Client: The target is a non-heme iron oxygenase ferredoxin subunit from Alphaproteobacteria.

Target sequence: MQNNEWVNFCALDDIPEEGMHHIEMGEKWIVVYRLDDAVYATDNICPHAFALLSDGWLEDGVIECPLHGALFDVKNGAVLRGPADCAIRTYPVKIEQGRVFVDMAVQSA

Starting minibinder: MRLKVVYQEYDDRTRLRLAFELSESEFMRKFREVRRRLGASVVGAEMDEDGVWFFIKRDRDNPRSPEEMVAAILEIFAQ

Consultant: All structures and binding effects here are model predictions, so experiments might show something different.

Client: What does R32K do? In the binder's first helix, Arg32 hydrogen-bonds to the backbone of target Glu27 and lies against that residue and Trp29.

Consultant: Predicted binding is improved, making this the best design so far. Lys32 keeps the backbone bond and Trp29 contact but rests on target Ile45 instead of Glu27, while binder Arg36 loses a bond to the target's Gly26 backbone. The slimmer lysine may fit this hydrophobic surface better.

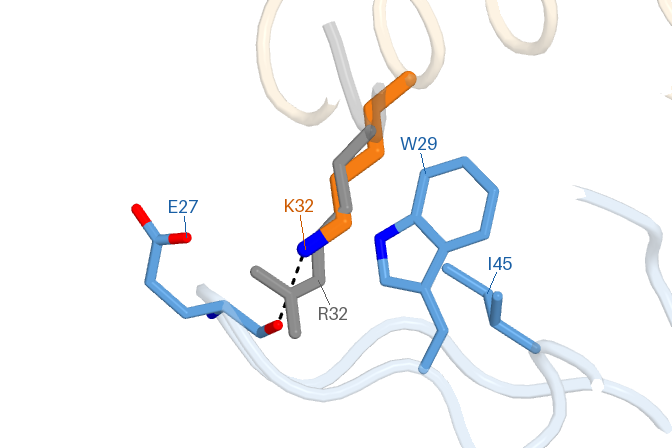
R32K beside target Glu27, Trp29 and Ile45, with the old side chain gray, the new one orange and target residues blue. Here and below, any dashes link polar atoms that lie close in one sampled model; the discussion ignores those that don't recur across predictions.

Client: And R35P? Arg35, in the same helix, touches target Trp29 and Leu52 and forms a salt bridge with Asp55.

Consultant: It is predicted to be severely damaging, leaving no reliable binding arrangement. Proline cannot supply the salt bridge and probably distorts the helix too.

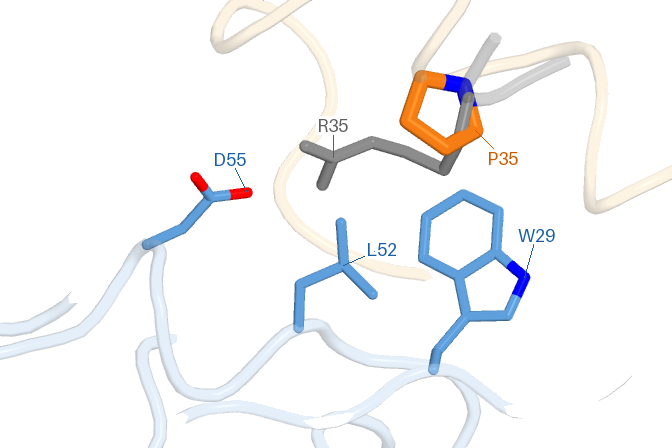
R35P with target Trp29, Leu52 and Asp55.

Client: What about E24R/F31Q? Both helix residues touch target Phe50, and Phe31 also meets Leu52.

Consultant: Predicted binding is reduced, and the binder's placement becomes uncertain. Polar glutamine seems a poor substitute for a ring among hydrophobic side chains, but this variant cannot separate the mutations.

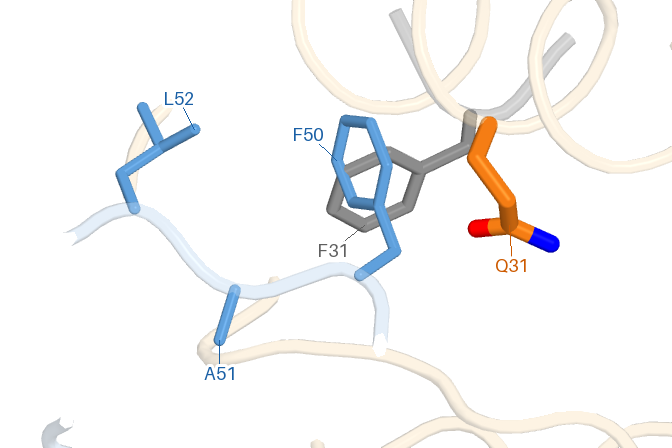
F31Q with target Phe50, Ala51 and Leu52.

Client: Take R35A/R36M. Both arginines lie on target Trp29, with Arg35 pairing with Asp55 and Arg36 with the target's Glu24.

Consultant: The modelled interface deteriorates sharply, and no dependable complex emerges. Neither replacement is charged, so losing the salt bridges is a likely cause.

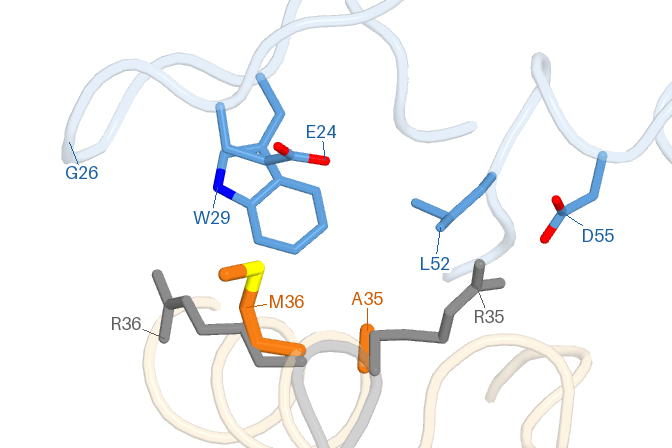
R35A/R36M near target Glu24, Trp29, Leu52 and Asp55.

Client: How does M28F fare? The binder's Met28 rests on target Ile45 and Phe50.

Consultant: It is predicted to destabilize the complex. Phe28 touches the same residues, so the contacts give no explanation, though a rigid ring may be too bulky here.

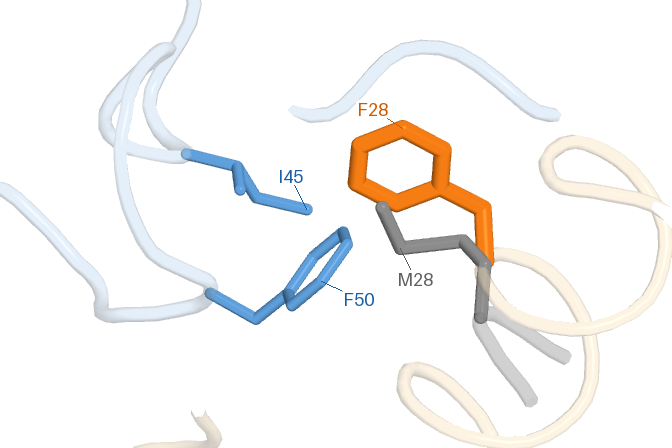
M28F against target Ile45 and Phe50.

Client: And R36M/A40G? Arg36 has its salt bridge and Trp29 contact, while Ala40, in a binder loop, only grazes target Asp55.

Consultant: Predicted binding is reduced. Met36 still lies on Trp29 but cannot pair with target Glu24, and Gly40 makes no lasting contact. This milder loss suggests that removing Arg35 contributes heavily to the R35A/R36M result.

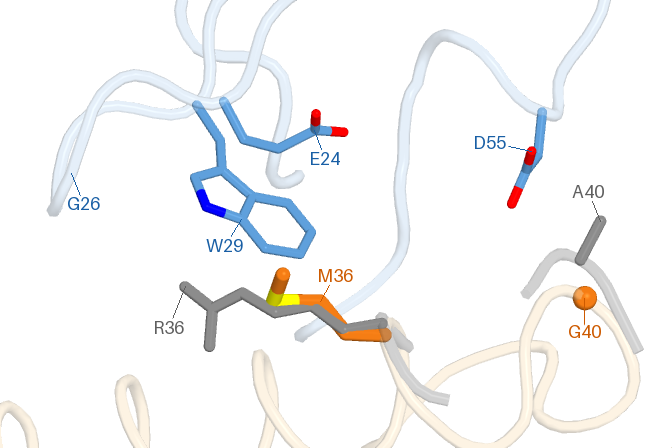
R36M/A40G near target Glu24, Trp29 and Asp55.

Client: What of R35A/R36N, again replacing the arginines that reach target Asp55 and Glu24?

Consultant: This is predicted to be highly damaging, with no credible docking. Asparagine is polar but short and neutral, so it presumably cannot replace a long, positive side chain.

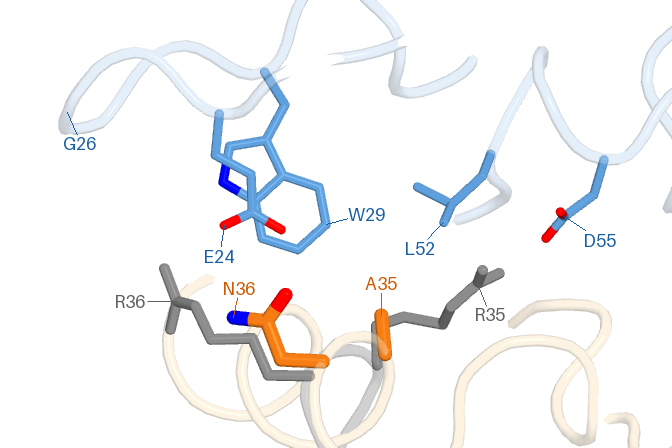
R35A/R36N near target Glu24, Trp29, Leu52 and Asp55.

Client: How about E24R/F27L? The binder's Glu24 and Phe27 both contact target Phe50 from the first helix.

Consultant: The modelled interface improves, and this becomes the best design so far. Both new residues still touch Phe50, although binder Glu46 leaves target His68. Arginine may suit this acidic target, or leucine may fit more easily; neither is isolated. Since Arg24 is acceptable here, F31Q looks the likelier problem in E24R/F31Q.

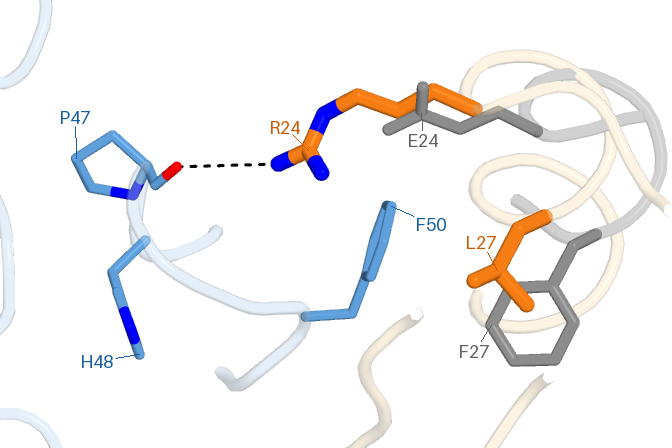
E24R/F27L beside target Pro47, His48 and Phe50.

Client: What happens with L22V/F55Y? Binder Leu22 is a loop residue with no steady target contact, and Phe55, in the fourth strand, lies against target Leu67.

Consultant: Predicted binding is essentially unchanged, so the pair is not kept. Val22 stays off the interface, and Tyr55 preserves the ring contact with Leu67.

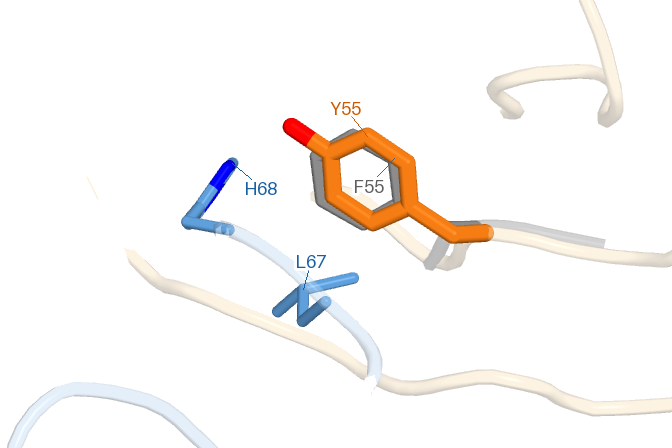
F55Y near target Leu67 and His68.

Client: And F55Y alone, at that same Leu67 contact?

Consultant: It is predicted to be tolerated, without a gain, and the best design so far stands. Tyrosine touches Leu67 as phenylalanine does, and its hydroxyl apparently adds little.

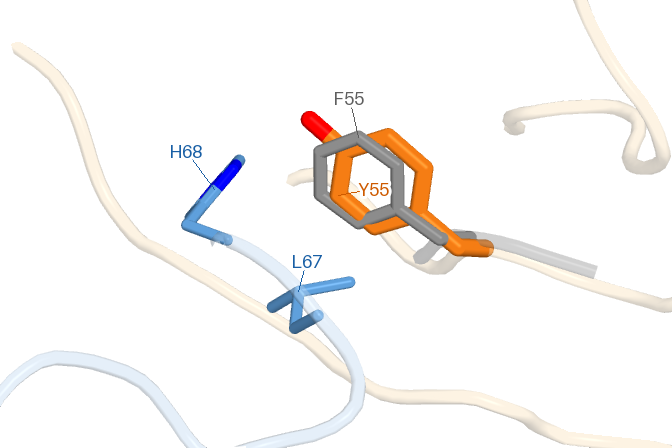
F55Y alone, with target Leu67 and His68.

Client: What about R36G, at the arginine that meets target Glu24 and Trp29?

Consultant: The mutation is predicted to destabilize the complex. Gly36 holds neither contact and may also loosen the helix. Together with the other replacements here, this suggests that the long, charged side chain matters.

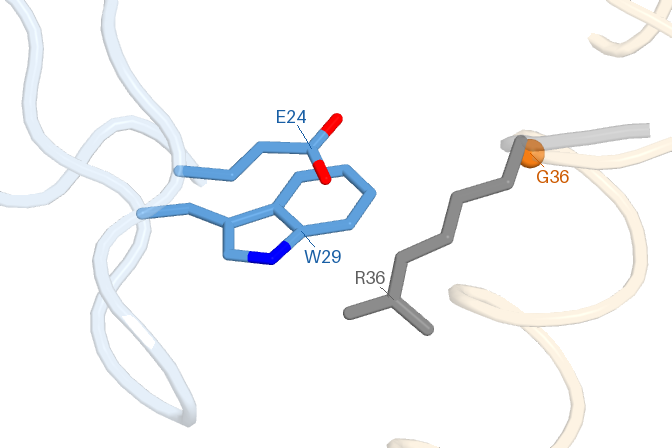
R36G with target Glu24 and Trp29.

Client: Consider M28F/G44Y. Met28 sits on target Ile45 and Phe50, and Gly44, in the binder's third strand, brushes Phe50, Ala51 and Leu67.

Consultant: Predicted binding is greatly reduced, with no trustworthy placement. M28F alone costs less on an earlier design, so tyrosine probably adds crowding where the strand approaches the target.

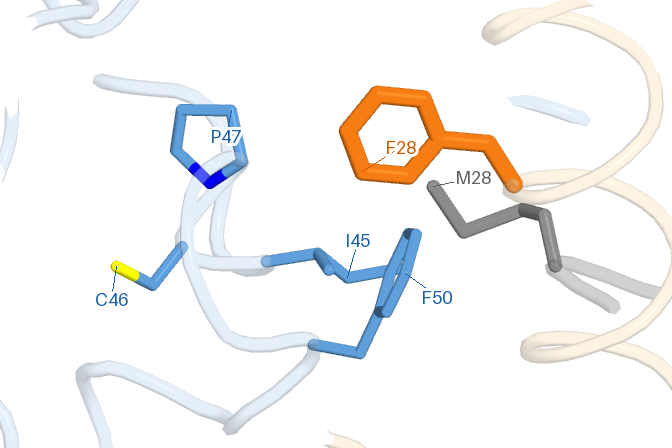
M28F near target Ile45, Cys46, Pro47 and Phe50.

Client: And L27A/K32E? Leu27 touches target Phe50, while Lys32 bonds to the target's Glu27 backbone and rests on Trp29 and Ile45.

Consultant: The modelled interface deteriorates. Ala27 and Glu32 retain the packing partners, but the backbone bond disappears and binder Phe31 leaves target Leu52. Glutamate cannot donate that bond and may be repelled by Glu27, while alanine offers less surface. Either could contribute.

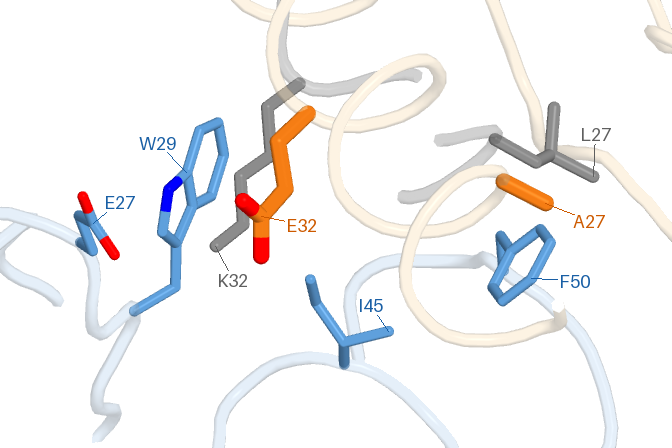
L27A/K32E with target Glu27, Trp29, Ile45 and Phe50.

Client: How does M28L/I76V do? Met28 contacts target Ile45 and Phe50; Ile76, in the binder's second helix, has no regular target partner.

Consultant: The pair is predicted to be tolerated, with no real advantage, and is left behind. Leu28 keeps both contacts, probably because it resembles methionine in size and hydrophobicity, and Val76 remains off the interface.

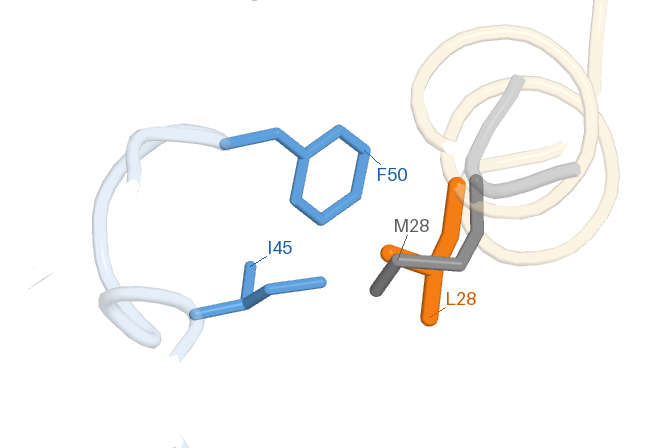
M28L against target Ile45 and Phe50.

Client: What about M28I/R35W? Met28 has those same partners, and Arg35 spans target Trp29, Leu52 and Asp55.

Consultant: Predicted binding is markedly reduced. Trp35 spreads over target Trp29, Phe50, Ala51 and Leu52, but the salt bridge is gone. Ile28 misses target Ile45, and binder Phe31 loses Ile45 and Leu52. The large ring may displace its neighbours, though isoleucine could share the blame.

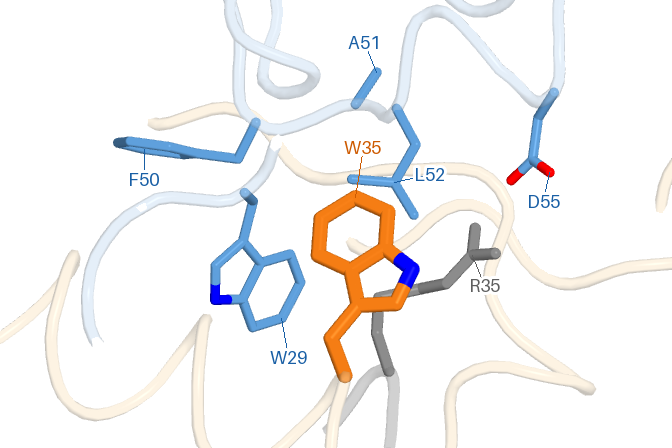
R35W with target Trp29, Phe50, Ala51, Leu52 and Asp55.

Client: And A19P/F55Y? Binder Ala19 is in a loop without steady target contact, and Phe55 touches target Leu67.

Consultant: Together they are predicted to be advantageous, and both enter the best design so far. Tyr55 stays on Leu67, and Pro19 remains off the interface. Elsewhere, binder Tyr10 and Glu46 now meet target His68, and Arg24 bonds to the target's His48 backbone. F55Y alone is neutral in the predictions, so the proline seems to matter, alone or with tyrosine, perhaps by stiffening its loop.

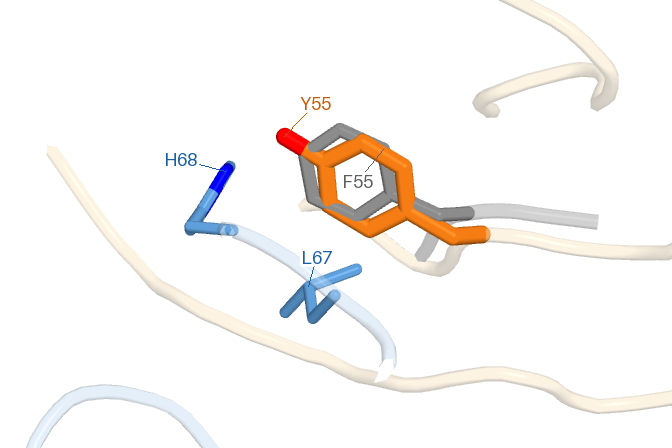
F55Y from the A19P/F55Y variant, near target Leu67 and His68.

Client: What does I56L do? Ile56, in the binder's fourth strand, makes no sustained target contact.

Consultant: Predicted binding stays about level, and the mutation is not adopted. Leu56 is also off the interface. Binder Lys32 gains a salt bridge with target Glu27 while Tyr10 leaves His68, changes that may offset each other.

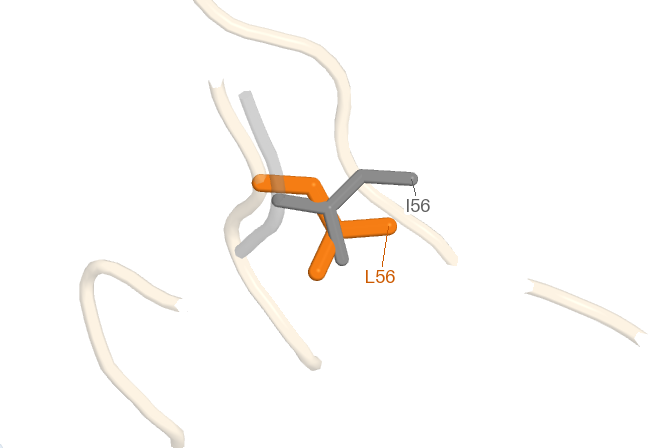
I56L, with no target residue close enough to draw.

Client: And L16V/M28L? Leu16, in the binder's second strand, has no steady target contact, while Met28 lies on target Ile45 and Phe50.

Consultant: This variant is predicted to stabilize the complex, so both mutations are kept. Leu28 has the same partners and Val16 gains none, leaving the benefit unexplained by contacts. Valine may favor the strand, but L16V never appears alone, and M28L brings no predicted gain alongside I76V.

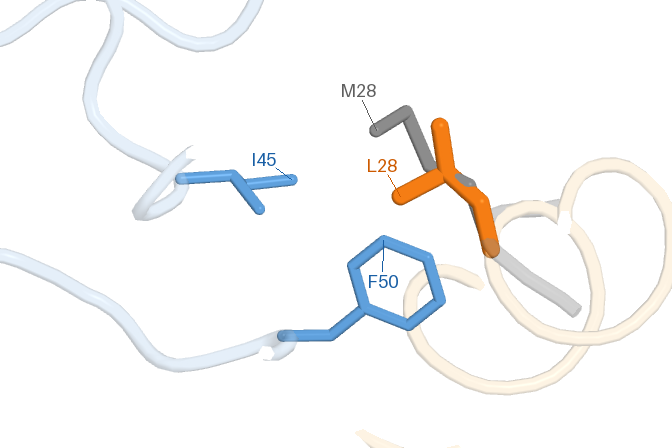
M28L from the L16V/M28L variant, against target Ile45 and Phe50.

Client: Which design is best overall?

Consultant: The one carrying L16V/A19P/E24R/F27L/M28L/R32K/F55Y. Its predicted binding is greatly improved over the start, and its interface is modelled with confidence.

Final sequence: MRLKVVYQEYDDRTRVRLPFELSRSELLRKFKEVRRRLGASVVGAEMDEDGVWFYIKRDRDNPRSPEEMVAAILEIFAQ

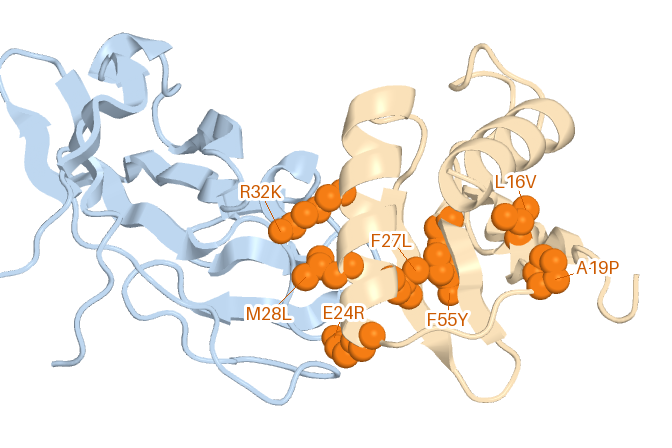
The whole final complex, with the target pale blue, the binder pale orange and side chains that differ from the start as orange spheres.

Client: What does this target want from a binder?

Consultant: The predictions favor a helix that covers the hydrophobic patch of target Ile45, Phe50 and Leu52, using moderately sized side chains such as leucine at binder positions 27 and 28 and phenylalanine at 31. Long, positive residues flank it. Lys32, Arg35 and Arg36 all lie on target Trp29 while reaching the Glu27 backbone, Asp55 and Glu24 respectively, and binder Arg24 bonds to the backbone of target Pro47 and His48. Arg35 appears especially sensitive, since every variant replacing it brings a large predicted loss.

On the binder's sheet, the predictions favor phenylalanine or tyrosine at 55 against target Leu67, and probably glycine at 44, next to the backbone bond between binder Ala45 and target Phe50. Binder Tyr10 and Glu46 bond to target His68, and Arg13 to the Pro66 backbone, though no variant mutates them. The predictions argue against removing the charge at 35 or 36, putting proline at 35 or placing a ring at 28. Less certainly, because they appear only in paired mutations, they also disfavor a polar residue at 31, an acid at 32 and bulk at 44.